Scientist: How does a small helical protein hold on to a surface that mixes exposed arginines, an acidic loop and a few nonpolar side chains, when water competes for every polar group? That is the problem at this site on a pyridoxamine 5'-phosphate oxidase family protein.

The target is: MNELAKEILDTVEVGALATVNADRTPLVTPLHFARLDDSIIWISEPTARHSVNAFRSGKAEFVVWDDKKRAVFLKTNVAEVSESEKEAAMAAYKKKLPSFMPRCQNPQLYVAPIGKLDEKTTTGNWLHFIA

The starting minibinder, 75 residues long, is: SDEDWALKNIYEAKVKILKVDEKDEKEVKELYDFMRSVLRKAPPAFKDLFAKAAKAKDIEEMFDLLSDYQEAMNF

Backbone model:
Amino acid sequence: MNELAKEILDTVEVGALATVNADRTPLVTPLHFARLDDSIIWISEPTARHSVNAFRSGKAEFVVWDDKKRAVFLKTNVAEVSESEKEAAMAAYKKKLPSFMPRCQNPQLYVAPIGKLDEKTTTGNWLHFIA
Amino acid sequence: SDEDWALKNIYEAKVKILKVDEKDEKEVKELYDFMRSVLRKAPPAFKDLFAKAAKAKDIEEMFDLLSDYQEAMNF
Repeated sequence: MNELAKEILDTVEVGALATVNADRTPLVTPLHFARLDDSIIWISEPTARHSVNAFRSGKAEFVVWDDKKRAVFLKTNVAEVSESEKEAAMAAYKKKLPSFMPRCQNPQLYVAPIGKLDEKTTTGNWLHFIA
Repeated sequence: SDEDWALKNIYEAKVKILKVDEKDEKEVKELYDFMRSVLRKAPPAFKDLFAKAAKAKDIEEMFDLLSDYQEAMNF
């Protein structure tokens, strides 16, 4: 995976997830996240608006950027982390975010693939990926 | 804590909203009755939130109001 993308994704703690409401209006949700291999993962509830939205549409976009105006954009989808990968996902989350845990009544791990760098839309340090 | 109580009731309300048949007047009425019950029991710091939720024009607005608060608490 691209070296700059790894640096941004492993350093910046919060990104913004864009999803589409049932009435086709936009919703943006800031999320604490971590990287696991070629995916990003986070903890939310299945009742969260962004969870409901992403599973209904099958599509999401995610952006994270640092204080040097370097950015990673993902056109992606959202799934629940598989049972076999939950331990690794939680370990990655806690390693990156040792002082943060969302206050969920019904916590669930979610995953979105990073995909491949799209050279057509990538400009300099603004990296676009399509899953 | 009062925040834990509030977050629990927000979650419960959101589950009920996602399960409600919005065309079933009895189910919608029961949901609003639940919200008014939550409002009645709410600690002072959360009365405003649950009052707005109980007065929501529809279940979508109710869901959004509850979600806004829950998401702020989780950030």

Colleague: All structures and effects here are computed predictions, with no experiment to confirm them. The binder starts with its first helix along the target's T47, V52 and R103, its fourth helix offering carboxylates to target R49, and its terminal F75 against target V14, P30 and H32. Each mutant is compared with the reference, the best design so far.

Scientist: What happens with L18S and D68W together?

Colleague: The mutant ranks far worse. Binder L18 rests against target T47 and V52, where serine makes no lasting contact. Tryptophan trades D68's salt bridge to target R49 for a glancing touch, and contacts with target R103 also thin out. Either mutation could be responsible.

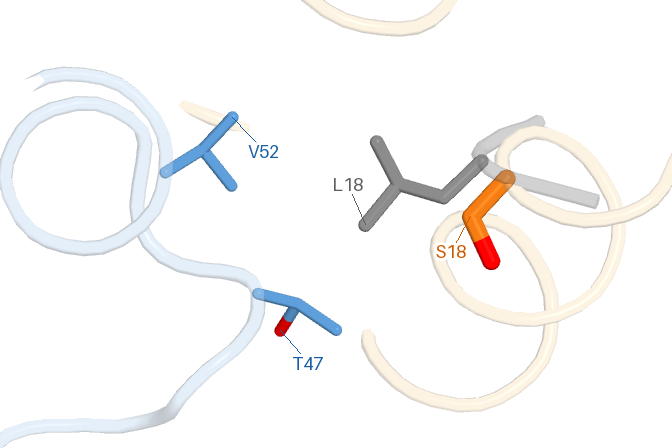
L18S beside target T47 and V52, with the old side chain gray, the new one orange and target residues blue. Here and below, any dashes link polar atoms that lie close in one sampled model; the discussion ignores those that don't recur across predictions.

Scientist: And F63Y?

Colleague: Predicted affinity increases. The ring still lies against target R49, and the added hydroxyl hydrogen-bonds to the backbone of target T47, while binder K14 loses its bond there. A rigid ring probably presents a hydrogen-bonding group well. F63Y enters the reference.

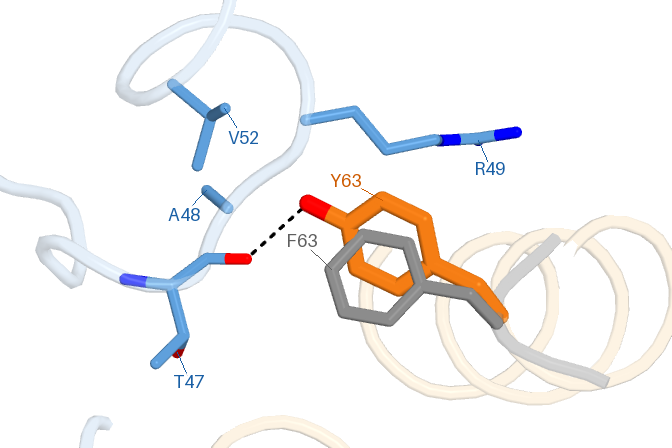
F63Y with target T47, A48, R49 and V52.

Scientist: What does N74L do?

Colleague: It ranks about the same, so the reference stays. Binder N74 touches target P102 and R103 and hydrogen-bonds to the R103 backbone. Leucine gives up that bond and sits against target E45, P102 and C104. Binder K14, Q70 and E71 gain hydrogen bonds while Y63 loses its own, so the changes may cancel.

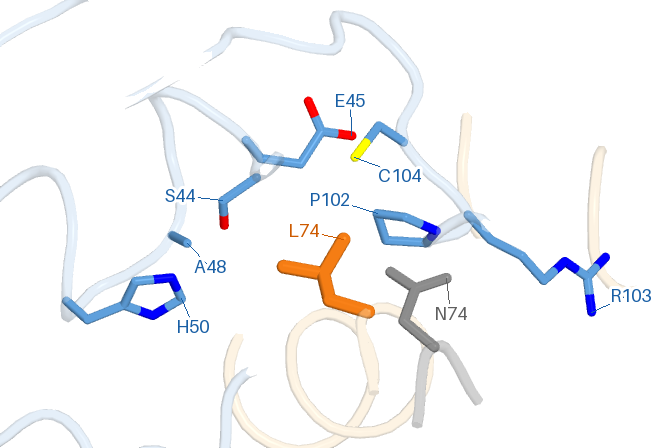
N74L with target residues including E45, P102, R103 and C104.

Scientist: How about N74K?

Colleague: The modelled interface deteriorates sharply. Lysine only grazes target F100 and P102, so the backbone bond goes with little packing in return. A positive charge near target R103 may also be unwelcome.

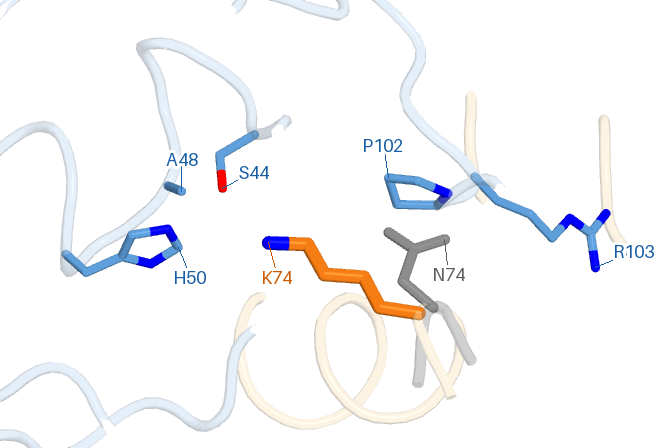
N74K with target residues including P102 and R103.

Scientist: What about K41E, in the second helix?

Colleague: The predicted effect is negative. Neither side chain holds a steady contact with the target, and binder K14 even regains its bond to the target T47 backbone. The contacts don't explain this result.

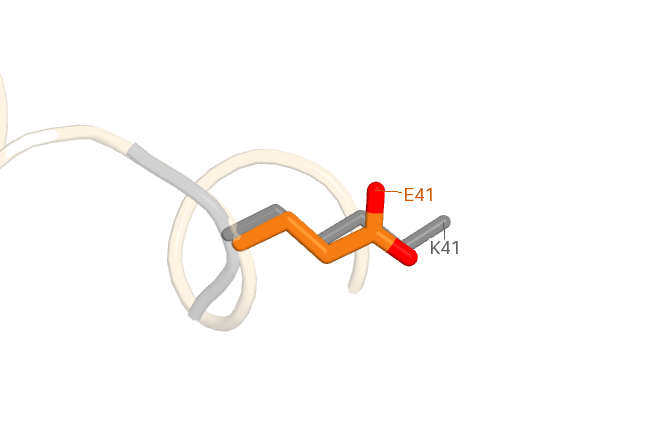
K41E, with no target residue near enough to be drawn.

Scientist: Suppose we combine V20A and Q70E.

Colleague: That mutant ranks better, and both mutations join the reference. Binder position 20, in a loop, stays clear of the target. Q70 only brushes target E45, and glutamate puts a like charge near it, while binder N74 loses touch with target P102. None of this accounts for the gain, and neither mutation can be credited alone.

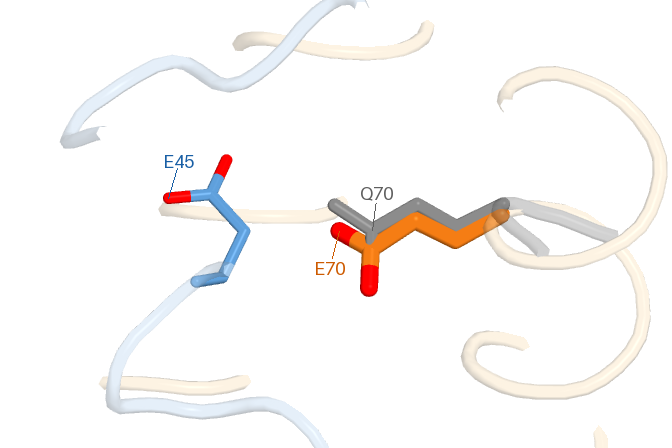
Q70E beside target E45.

Scientist: Then Y11Q with K14Q?

Colleague: Predicted affinity decreases steeply. Binder Y11 spans target E45, T47, Q105 and N106 and hydrogen-bonds to N106, whereas glutamine keeps only Q105. Binder Q14 still touches target T47 and hydrogen-bonds to it. Losing the broad ring is the likelier cause, though the mutations come as a pair.

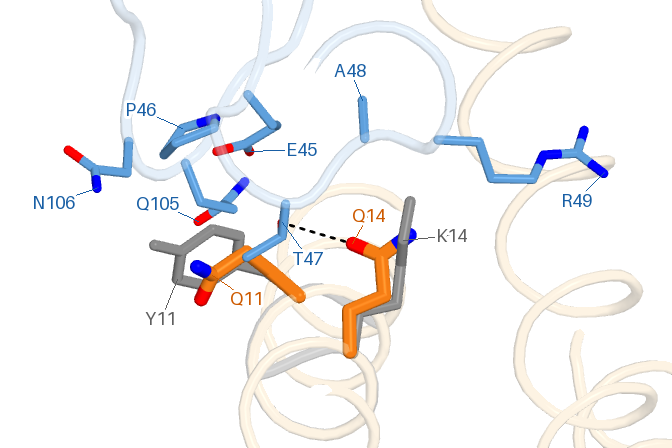
Y11Q and K14Q with target residues including E45, T47, Q105 and N106.

Scientist: What comes of L7I, V15F and L18Y?

Colleague: They rank far worse, and the binder's placement becomes too uncertain to read new contacts. In the reference, L7 leans on target R103, V15 skims target T47, and L18 meets target T47 and V52. Two added rings might crowd this face of the helix, but that is conjecture.

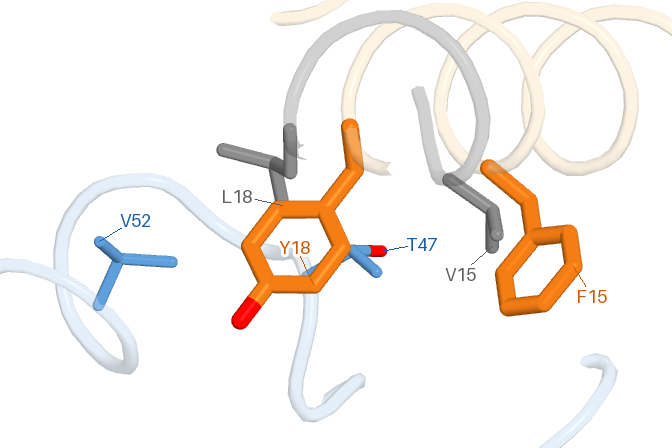
L18Y and V15F with target T47 and V52.

Scientist: And Y63E plus F75M?

Colleague: The pair is predicted to diminish binding. Glutamate touches target R49 but forms no salt bridge, and Y63's bond to the target T47 backbone disappears. Methionine keeps F75's contacts with target V14 and P30 but misses H32. Both spots may prefer a flat ring to a flexible chain.

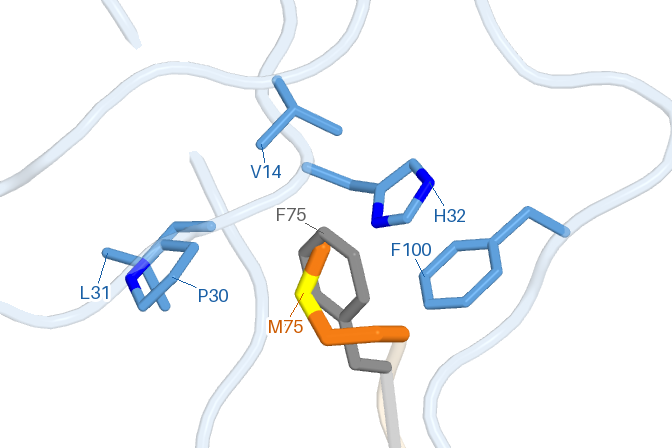
F75M with target V14, P30, L31, H32 and F100.

Scientist: How does L18Y fare with S67T?

Colleague: The predicted effect is strongly negative, with no reliable binding pose. Tyrosine enlarges the side chain facing target T47 and V52, and threonine adds a branch where binder S67 meets target R49. Both L18Y mutants lose a clear pose, which casts suspicion on the tyrosine without isolating it.

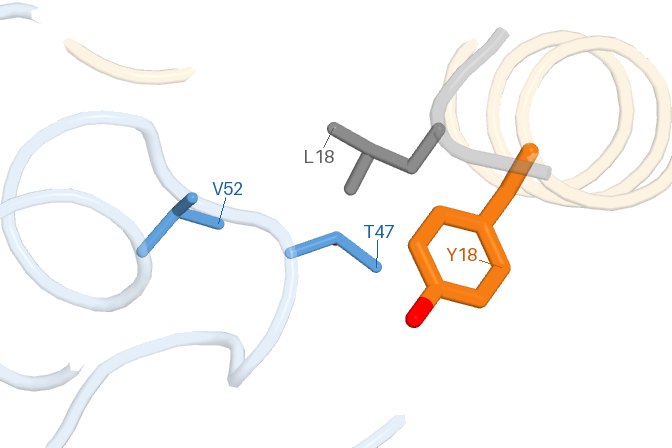
L18Y with target T47 and V52.

Scientist: What about V15R, D64E and F75L?

Colleague: The modelled interface deteriorates badly. Binder R15 skims target T47 just as valine does, and E64 preserves the salt bridge to target R49. The clearest loss is at binder position 75, where leucine reaches target P30 but neither V14 nor H32. Reduced coverage of that patch plausibly contributes.

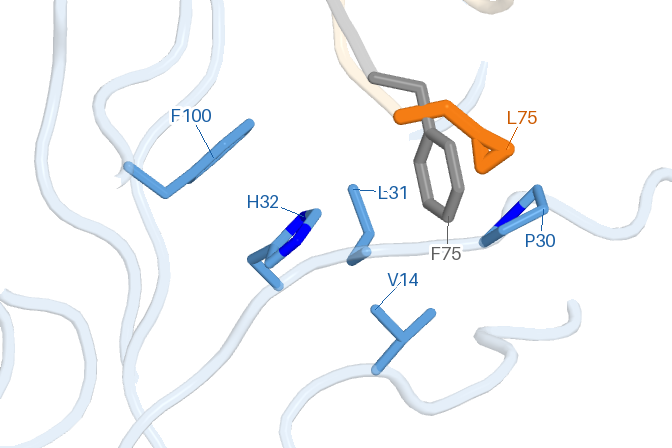
F75L with target V14, P30, L31, H32 and F100.

Scientist: And the combination Y11F, E71Q and N74Q?

Colleague: It ranks far worse. Phenylalanine retains Y11's packing but has no hydroxyl for target N106. Binder Q71 gives up the salt bridge to target R49 and moves to target T29 and P30, and binder S67 also leaves R49. Q74 behaves like asparagine at target R103. The lost polar links are likely causes, though their shares are unknown.

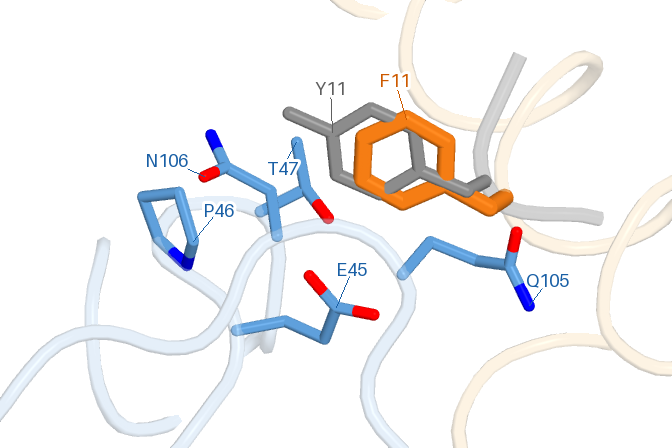
Y11F with target E45, P46, T47, Q105 and N106.

Scientist: What does Y63K do by itself?

Colleague: Predicted affinity decreases. Lysine still lies against target R49, but the bond to the target T47 backbone goes, as does binder E3's salt bridge to target R103. Since glutamate also misses that backbone bond, the tyrosine's shape and hydroxyl seem more useful here than either charge.

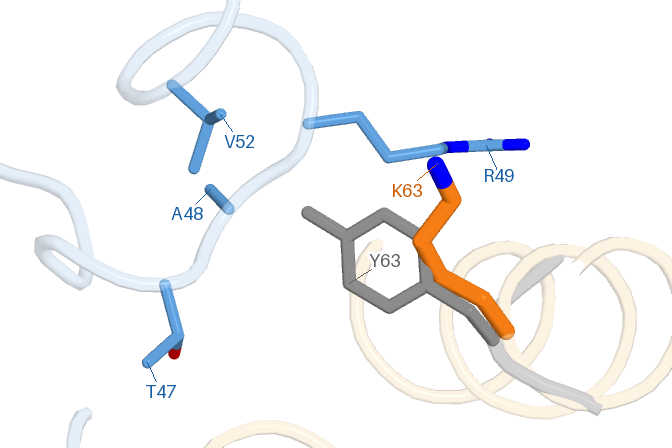
Y63K with target T47, A48, R49 and V52.

Scientist: And Y11N?

Colleague: This one ranks worse. Asparagine hydrogen-bonds to target E45, T47 and N106, yet of the tyrosine's packing only Q105 remains, and binder E3 loses target R103. Extra hydrogen bonds apparently don't replace the ring, perhaps because these groups bond equally well to water.

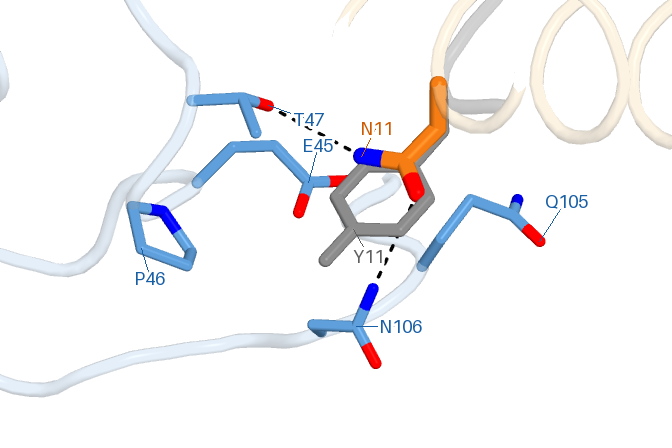
Y11N with target E45, P46, T47, Q105 and N106.

Scientist: What about Y11E?

Colleague: It is predicted to diminish binding greatly. Glutamate touches target E45 and Q105 and hydrogen-bonds to T47, but loses N106 and puts a negative charge against E45. Repulsion probably compounds the missing ring. Binder E70 is tolerated near the same residue, so the penalty may depend on how closely the charges pack.

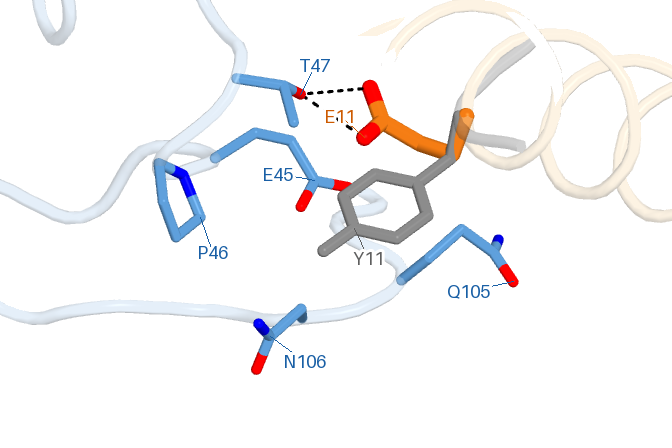
Y11E with target E45, P46, T47, Q105 and N106.

Scientist: How do K8S and N74Y turn out?

Colleague: Their predicted effect is negative. Binder position 8 hardly reaches target Q105 either way. Tyrosine exchanges N74's bond to the target R103 backbone for one to target E45, and packs against E45, R103 and C104. Those contacts look reasonable and offer no clear explanation.

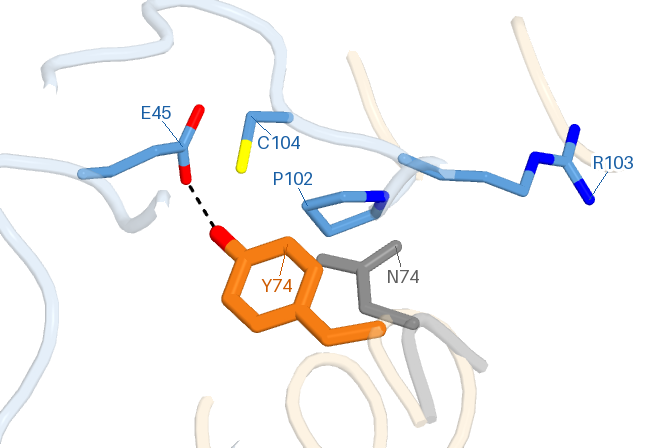
N74Y with target E45, P102, R103 and C104.

Scientist: And K8R, L18Q and E71W?

Colleague: Predicted affinity decreases markedly. Binder R8 settles against target Q105, but Q18 keeps only target T47 and loses V52. Tryptophan abandons E71's salt bridge to target R49 for packing and a backbone hydrogen bond at target P30. The new contacts seem a poor exchange for the old.

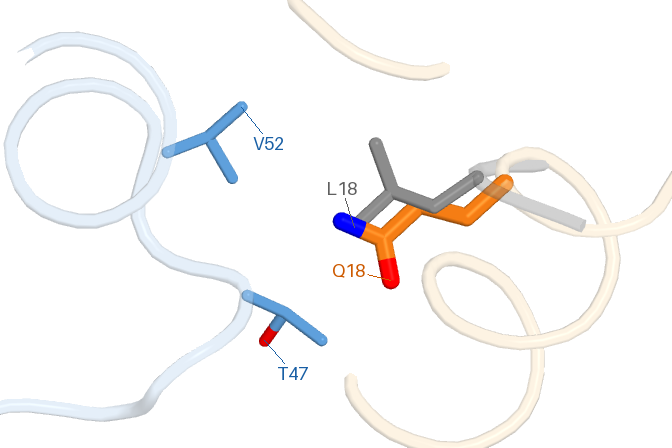
L18Q with target T47 and V52.

Scientist: What happens with S37G, F46M and N74L?

Colleague: The modelled interface improves, and all three mutations enter the reference. Binder positions 37 and 46 make no steady target contact before or after. Leucine drops the backbone hydrogen bond but packs against target R103 and C104, while binder E3 loses its salt bridge. N74L alone is neutral in the earlier reference, so the gain may depend on the other mutations, perhaps through the binder's own fold.

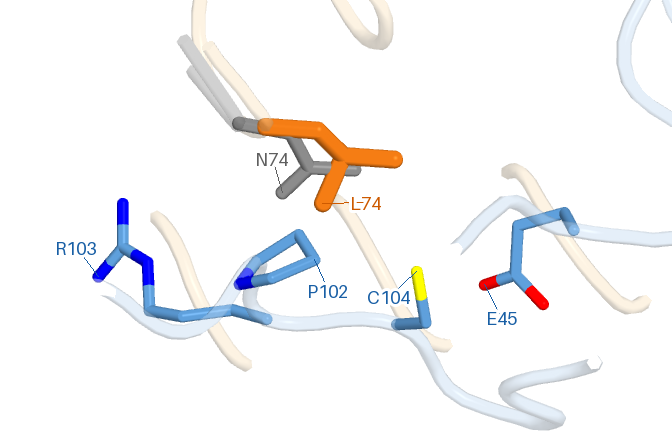
N74L with target E45, P102, R103 and C104.

Scientist: And D4P, L18I and E71K?

Colleague: The mutant ranks far worse and has no trustworthy pose. Proline removes the carboxylate that pairs with target R103 and can disturb a helix. Isoleucine reshapes the side chain facing target T47 and V52, and lysine reverses a charge that pairs with target R49. Any of them could contribute.

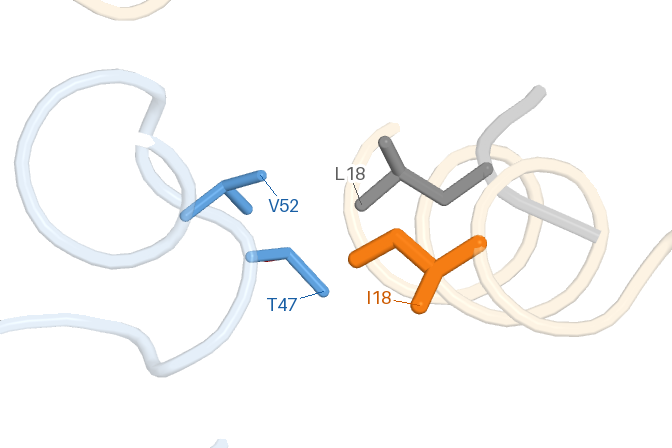
L18I with target T47 and V52.

Scientist: Which design is best overall?

Colleague: The one carrying V20A, S37G, F46M, F63Y, Q70E and N74L. It ranks far better than the start, and its interface is predicted with confidence.

Its sequence is: SDEDWALKNIYEAKVKILKADEKDEKEVKELYDFMRGVLRKAPPAMKDLFAKAAKAKDIEEMYDLLSDYEEAMLF

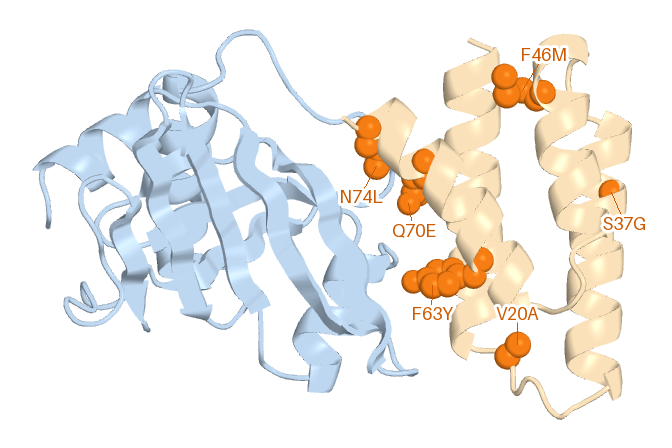
The final complex, with the target pale blue, the binder pale orange and side chains that differ from the start as orange spheres.

Scientist: So what does this target want from a binder?

Colleague: The predictions most directly favor tyrosines at binder positions 11 and 63. Y11 covers target E45, T47, Q105 and N106, while Y63 lies on target R49 and bonds to the T47 backbone, which binder K14 also reaches. Position 74 accepts asparagine or leucine beside target R103.

With evidence only from combined mutations, they also favor leucine at 18 for target T47 and V52, and phenylalanine at 75 for target V14, P30 and H32. The best design keeps binder D64, D68 and E71 with the small S67 around target R49, and binder D4 and L7 at target R103.

The predictions argue against lysine at 63 or 74 and against replacing Y11 with a smaller polar residue, especially an acid. More tentatively, avoid resizing L18, removing the ring at 75 or stripping carboxylates from around target R49.